# Reviewing a nanobody against a Thermogladius BFN domain protein

The target is a BFN domain-containing protein from Thermogladius, possibly a single domain of it: MPIPRLACELEDGRVFYLERVPYDIVLFIKKQNGEAIDDDRERFSDLLASMPEVLEALGRHVKRVLIEEFDEARGVYSAYVEFNDGNVTLRRKMVPSHAIFLALLVGKPIYVRRELVDAQESFYHDH

The starting binder is a nanobody (VHH): DVQLVESGGGLVQPGGSLRLSCAASESSISNDTIAWYRQGPGEQRELVAVILILGGATYADSVKGRFTISRDNAKNMVYLLMSNLRPEDTAVYYCNRLAGTPWGQGTQVTVSS

Here is the predicted structure of the unmutated complex.
Amino acid sequence: MPIPRLACELEDGRVFYLERVPYDIVLFIKKQNGEAIDDDRERFSDLLASMPEVLEALGRHVKRVLIEEFDEARGVYSAYVEFNDGNVTLRRKMVPSHAIFLALLVGKPIYVRRELVDAQESFYHDH
Amino acid sequence: DVQLVESGGGLVQPGGSLRLSCAASESSISNDTIAWYRQGPGEQRELVAVILILGGATYADSVKGRFTISRDNAKNMVYLLMSNLRPEDTAVYYCNRLAGTPWGQGTQVTVSS
């Protein structure tokens, strides 16, 4: 079984990769792109996408996603999701693919720190 | 932050159809989750349909099977096709980014015999 990853195209034309993306997020993206999935059972991502009142509530609170850190010891990136109800801003550290999923559901901007993009580009160029 | 403009409303008989349009003139909406809302006389604005960035759609129970939301990113447009219209669908219809502001003027839909 191939290890799934996301290719995230940036506004400057570069691509940032996320590795070992959970299968249910990959399926969600495929379904949203119109691909047929041979499984009639819903996943949590499908349920959320089908509940308009829940999407509305999430959209009021989620403001942006920022991919800001790489943990060299574990070989993983971390993202932060910013929530704001008008008065208080909270940041929650999340697995980047999950944060991106949330942003795609409710239509919020996703940022990646330039240094992370530069570093990943250099790694792939050398390998 | 960018106001969207609604059009396509009108007077229609019960059982009829209309297609509403949602346009943005200043910026692309292809990366936005877009929703249609409606507000009847003396009522609160209610969510009708949502279209996700990648095209998935979901509906309020009151309109499932009768309304279809769609998007055409090349034209920077979102549509609401309303079929089998009922008098209780009479409302001003608004489109916006999900949970967004500001609101447009809306487009009046009146279903009357």

The site is mostly helical. Target residues A49 to R60 face the binder's framework, CDR2 and CDR3. Target L104 to G107 meet all the CDR loops, while target F28, I29 and Q32 lie against CDR2. Numbering runs sequentially along each chain and follows no antibody scheme.

All structures and changes in binding here are computed from modelled interfaces, and none is measured. Each variant is compared with the baseline, the best design up to that point.

## T33W + L98M

The predicted effect of T33W + L98M is strongly negative. In the baseline, binder T33 in CDR1 hydrogen-bonds to the backbone of target L105 and G107 and rests against V106. Binder L98 in CDR3 lies against target L55, E56 and V106. The variant cannot be placed reliably on the target. Tryptophan may be too bulky so close to the target backbone, but either swap could be responsible.

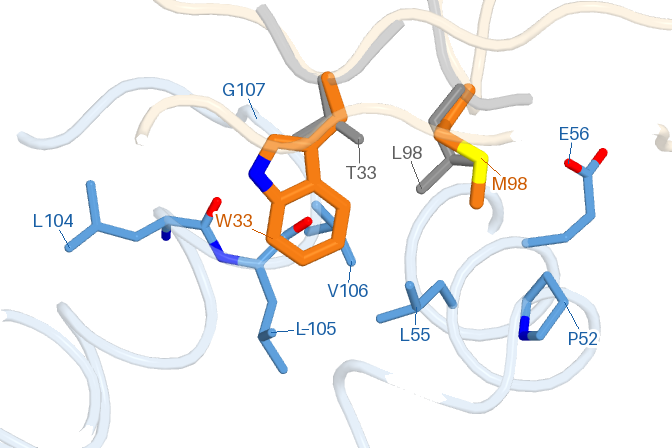
T33W + L98M laid onto the earlier design's pose near target L55, E56 and L104 to G107, with old side chains gray, new ones orange and target residues blue. Throughout, dashed lines are the polar contacts of just the one model drawn; only those that persist from model to model count as bonds in the text.

## G56Q

G56Q ranks worse than the starting design. Binder G56 in CDR2 makes a backbone hydrogen bond to target Q32, and with glutamine there the model finds no convincing arrangement of the complex. Adding a side chain may disturb the local fit that allows this bond.

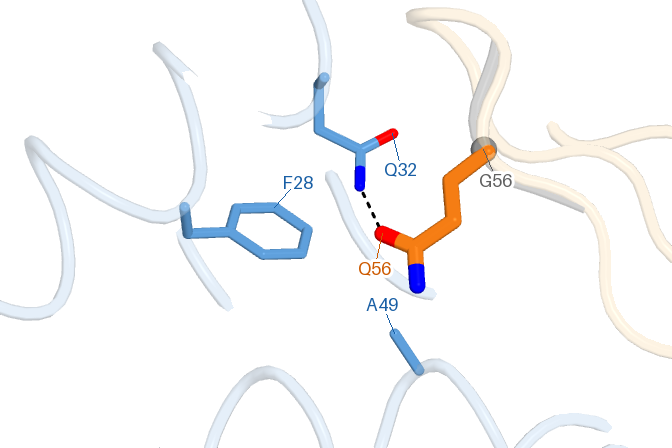
G56Q beside target F28, Q32 and A49.

## L54K

Predicted binding is sharply reduced by L54K. Binder L54 in CDR2 sits against target I29 and Q32, whereas the lysine variant has no dependable binding geometry. In this setting, trading a hydrophobic contact for a charged side chain may be costly.

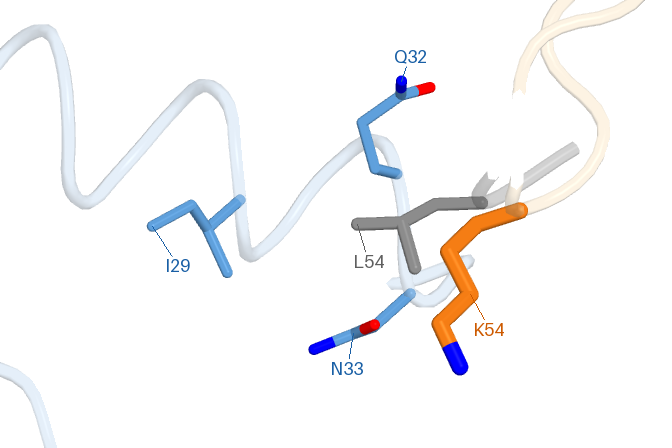
L54K with target I29, Q32 and N33.

## T33V

T33V is predicted to be tolerated, ranking about level with the baseline, and is not carried forward. Valine has nearly the shape of threonine, with a methyl in place of the hydroxyl. It gives up the hydrogen bonds to the target backbone but lies against target V106 and G107. Shape seems to matter more here than polarity.

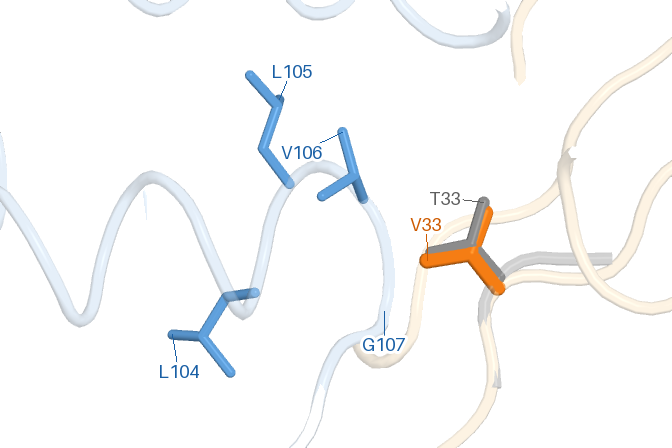
T33V against target L104 to G107.

## T33M

T33M ranks far worse. Threonine's contacts with target L105 to G107 give way to an uncertain complex. Since valine is tolerated, losing the hydroxyl is unlikely to be the whole cause. More probably, the longer methionine does not fit a space suited to a short, branched side chain.

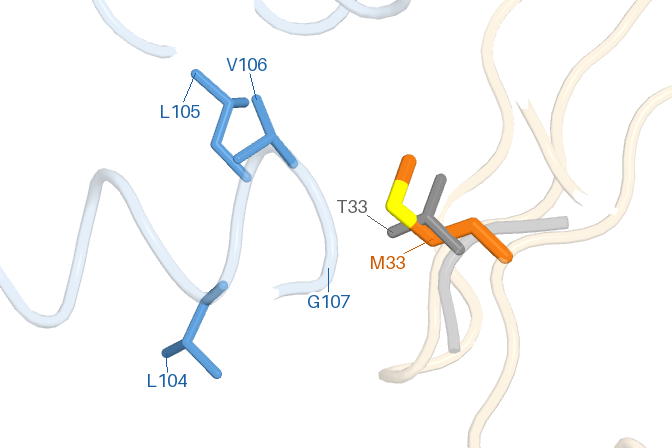
T33M near target L104 to G107.

## T33V + A99G

Predicted binding is improved by T33V + A99G, which becomes the baseline. Binder V33 again meets target V106 and G107. In CDR3, A99 leans on target G59 and R60, which glycine only grazes. Elsewhere, binder L47 in the framework gains contact with target E53 and E56, and the backbone of binder L98 forms a hydrogen bond to target K108.

T33V alone is neutral, so the gain points to A99G, at least alongside valine. Removing the methyl may let CDR3 and the framework settle more closely.

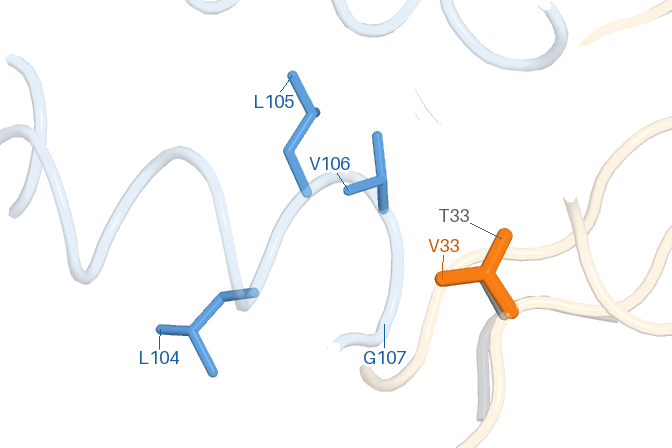
The T33V swap of this pair, with target L104 to G107.

## G55A + G99R

G55A + G99R is predicted to be severely damaging. Both binder glycines make only glancing contact, G55 in CDR2 with target Q32 and G99 with target G59 and R60. The variant has no reliable placement. Arginine would bring bulk and positive charge near target R60, and alanine could restrict the CDR2 backbone, but the two effects cannot be separated.

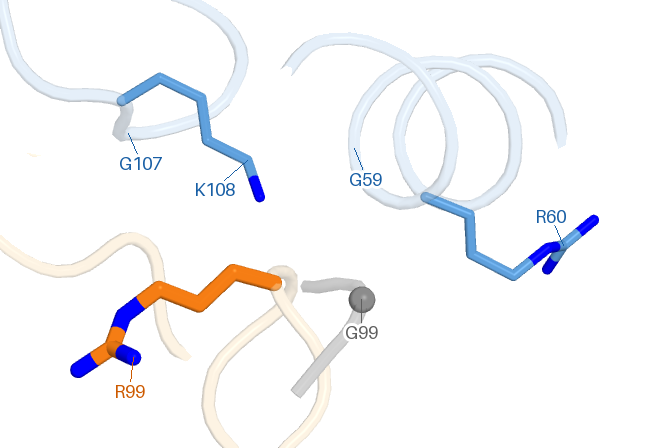
G99R near target G59, R60, G107 and K108.

## L54K with V33 and G99

On this baseline L54K ranks better, and it is carried forward. Leucine and lysine both lie against target Q32, and the backbone hydrogen bond from binder G56 to Q32 disappears. These contacts do not explain the gain.

The same swap is strongly unfavorable in the starting design, where leucine also touches target I29. That contact is already absent here, so replacing leucine may cost less.

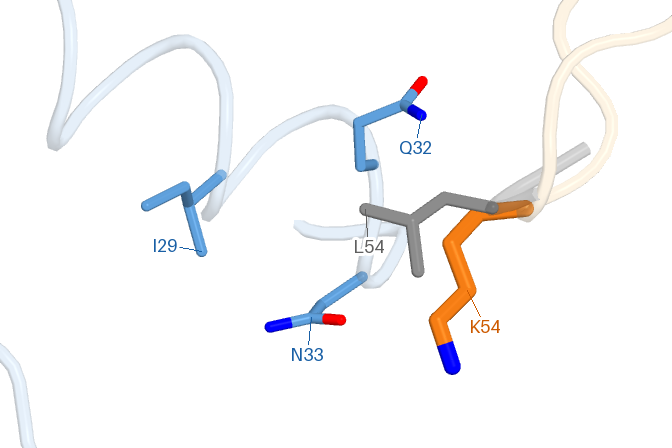
L54K on the V33 and G99 baseline, with target I29, Q32 and N33.

## K54I

The predicted effect of K54I is negative, so lysine stays. Isoleucine keeps the contact with target Q32, leaving no obvious lost interaction. One possibility is that, in the current arrangement, a flexible side chain with a charged tip suits this polar spot better than a hydrophobic one.

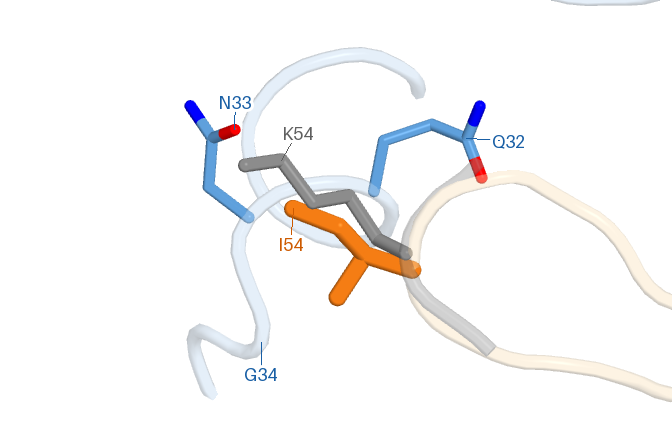
K54I beside target Q32, N33 and G34.

## G56Q with V33, K54 and G99

G56Q is now predicted to be advantageous and joins the baseline. Binder G56 has had no steady target contact since lysine arrived at position 54. Glutamine, whose amide can both donate and accept, restores a hydrogen bond to target Q32. This may explain the reversal: in the starting design the swap puts an existing bond at risk, while here it supplies a missing one.

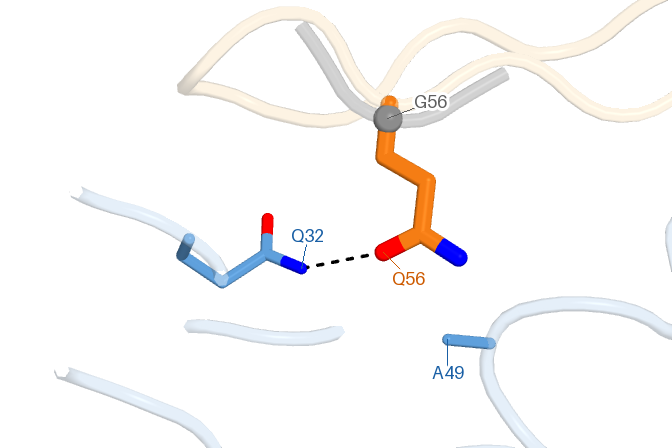
G56Q on the K54 baseline, with target Q32 and A49.

## L52I

With L52I, predicted binding is greatly reduced. Binder L52 in CDR2 only brushes target Q32, A49, L55 and L105. Isoleucine makes firmer contact with Q32, but the neighboring binder I53 loses its contact with target G107. Branching closer to the backbone may shift the loop, which suggests that a residue with light contacts can still position others.

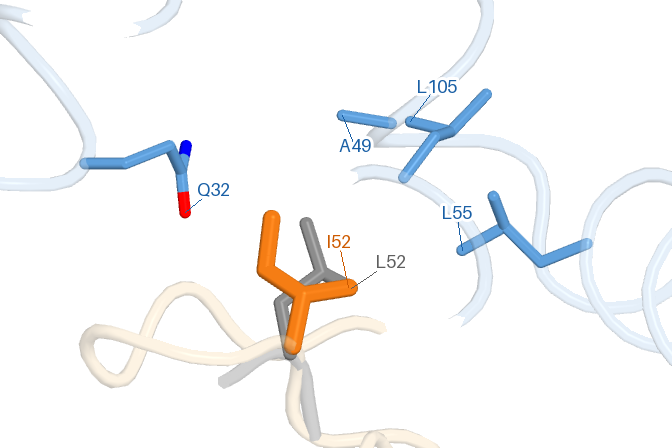
L52I among target Q32, A49, L55 and L105.

## K54I + T58N

K54I + T58N ranks worse. Binder position 54 still touches target Q32. In CDR2, T58 hydrogen-bonds to the backbone of target S50 and rests against S50 and P52. Asparagine keeps that packing but bonds to the backbone of target A49 instead. Binder Q56 also switches from target Q32 to the A49 backbone, and binder I53 loses target G107.

K54I is unfavorable alone, so the cost of T58N itself is unclear.

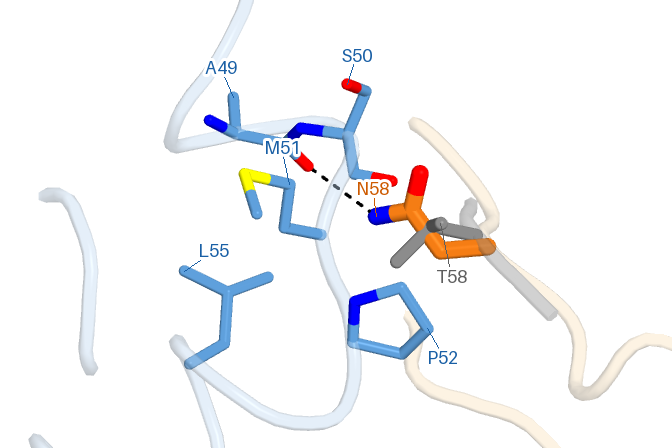
The T58N swap of this pair, with target A49 to P52 and L55.

## T58W

T58W is predicted to be highly damaging. Threonine's backbone-directed hydrogen bond and close fit against target S50 and P52 are replaced by a complex the model cannot settle. The large indole probably has too little room, and it cannot reproduce the short reach of a hydroxyl.

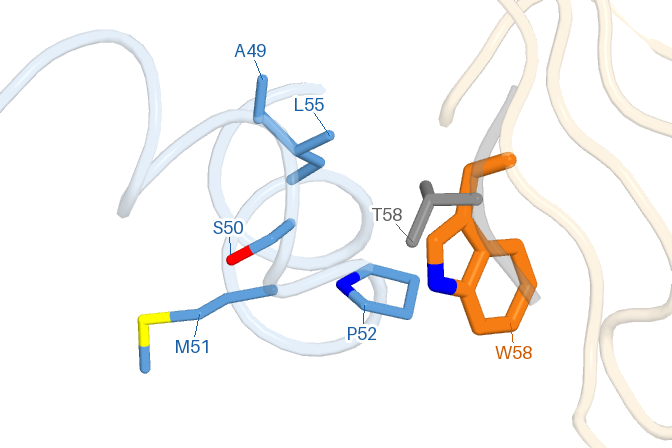
T58W near target A49 to P52 and L55.

## T58I

T58I ranks far below the baseline. Isoleucine preserves threonine's branching and its contact with target S50 and P52, but cannot make the hydrogen bond to the S50 backbone. Binder L47 also loses contact with target E53. Unlike position 33, this position appears to need its polar group, though the extra bulk may contribute.

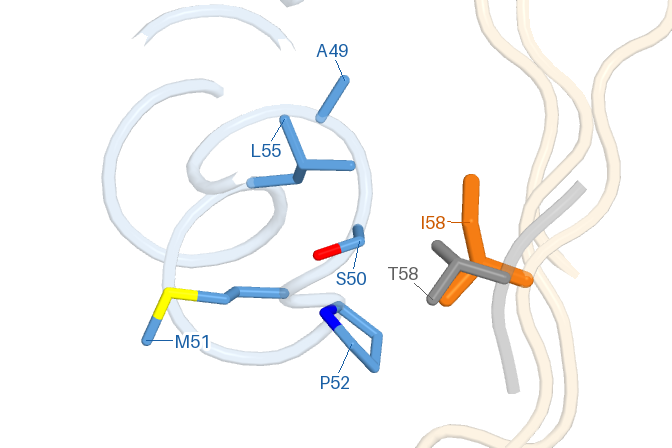
T58I against target A49 to P52 and L55.

## I53F + T58M

The predicted effect of I53F + T58M is large and negative. Binder I53 in CDR2 normally lies against target L104 and G107, and T58 bonds to the target S50 backbone. No trustworthy complex emerges for the variant. Methionine lacks the hydroxyl, as do the other unfavorable residues at 58, so phenylalanine cannot be judged separately.

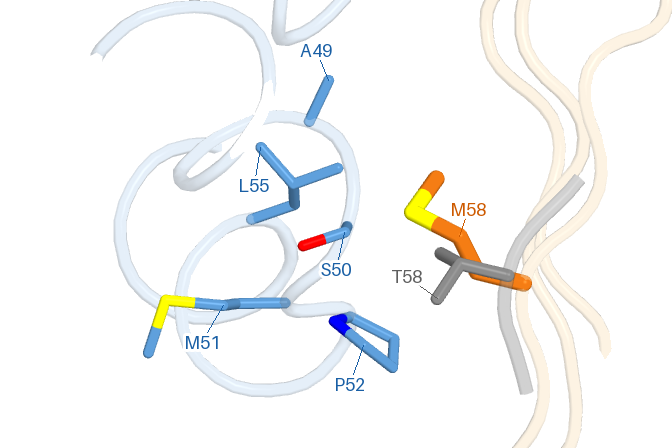
The T58M swap of this pair, near target A49 to P52 and L55.

## L52T + L98Y

Predicted binding falls steeply with L52T + L98Y. Binder L52 has only light contacts, but L98 lies against target L55, E56, G59 and V106 while its backbone bonds to K108. The variant's position on the target is unresolved. Tyrosine may crowd this patch, and threonine has the same early branching as the unfavorable isoleucine at 52. Either could account for the result.

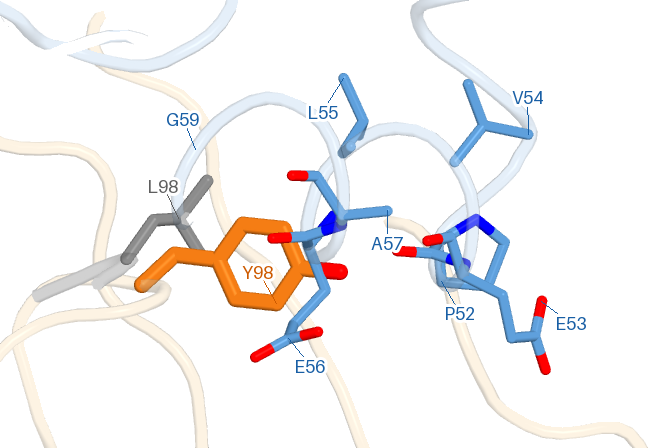
L98Y laid onto the earlier design's pose, near target P52 to A57 and G59.

## V33L + I53S

V33L + I53S ranks much worse. Binder V33 and I53 together cover target L104, V106 and G107, and changing both leaves no credible bound model. Leucine may be too long at 33, as methionine seems to be, while serine removes most of the hydrophobic surface at 53. Their separate shares are unknown.

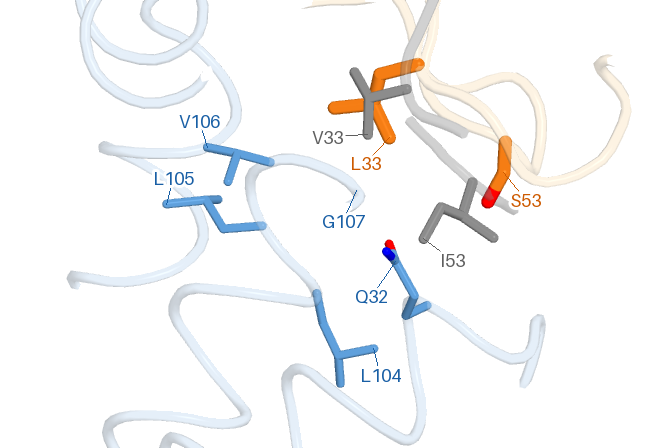
V33L + I53S with target Q32 and L104 to G107.

## The best design

The best design carries T33V + L54K + G56Q + A99G. It ranks far better than the start, and its interface is predicted with confidence.

Its sequence is: DVQLVESGGGLVQPGGSLRLSCAASESSISNDVIAWYRQGPGEQRELVAVILIKGQATYADSVKGRFTISRDNAKNMVYLLMSNLRPEDTAVYYCNRLGGTPWGQGTQVTVSS

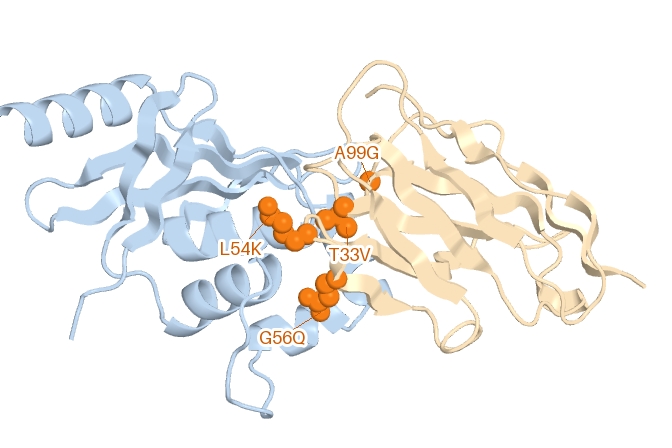
The whole final complex, with the target pale blue, the binder pale orange and side chains that differ from the start as orange spheres.

## What this target wants from a binder

The predictions favor compact hydrophobic side chains against target L104 to G107: a short, branched valine or threonine at binder 33, with I53 and L98 retained. L98 also reaches target L55, E56 and G59, and its backbone bonds to K108. Glycine is favored beside it at 99, in combination with V33. Variants that change 53 or 98 all rank much worse, although each includes a second swap.

Around target S50 to E56, the models favor binder T58, whose hydroxyl can reach the S50 backbone. Binder L47 and V50 cover target P52, and binder Y37 hydrogen-bonds to target E56. Those three residues persist throughout but are not tested by any swap.

Near target Q32, the predictions favor binder K54 and a hydrogen-bonding Q56, with leucine kept at 52. This preference depends on context: K54 ranks better only once V33 and G99 are present, and Q56 only on the baseline that also has K54.

The predictions argue against long or bulky residues at binder 33, hydrophobic replacements at 58, and isoleucine at 52 or in place of K54. They also suggest retesting an unfavorable swap after the surrounding contacts change.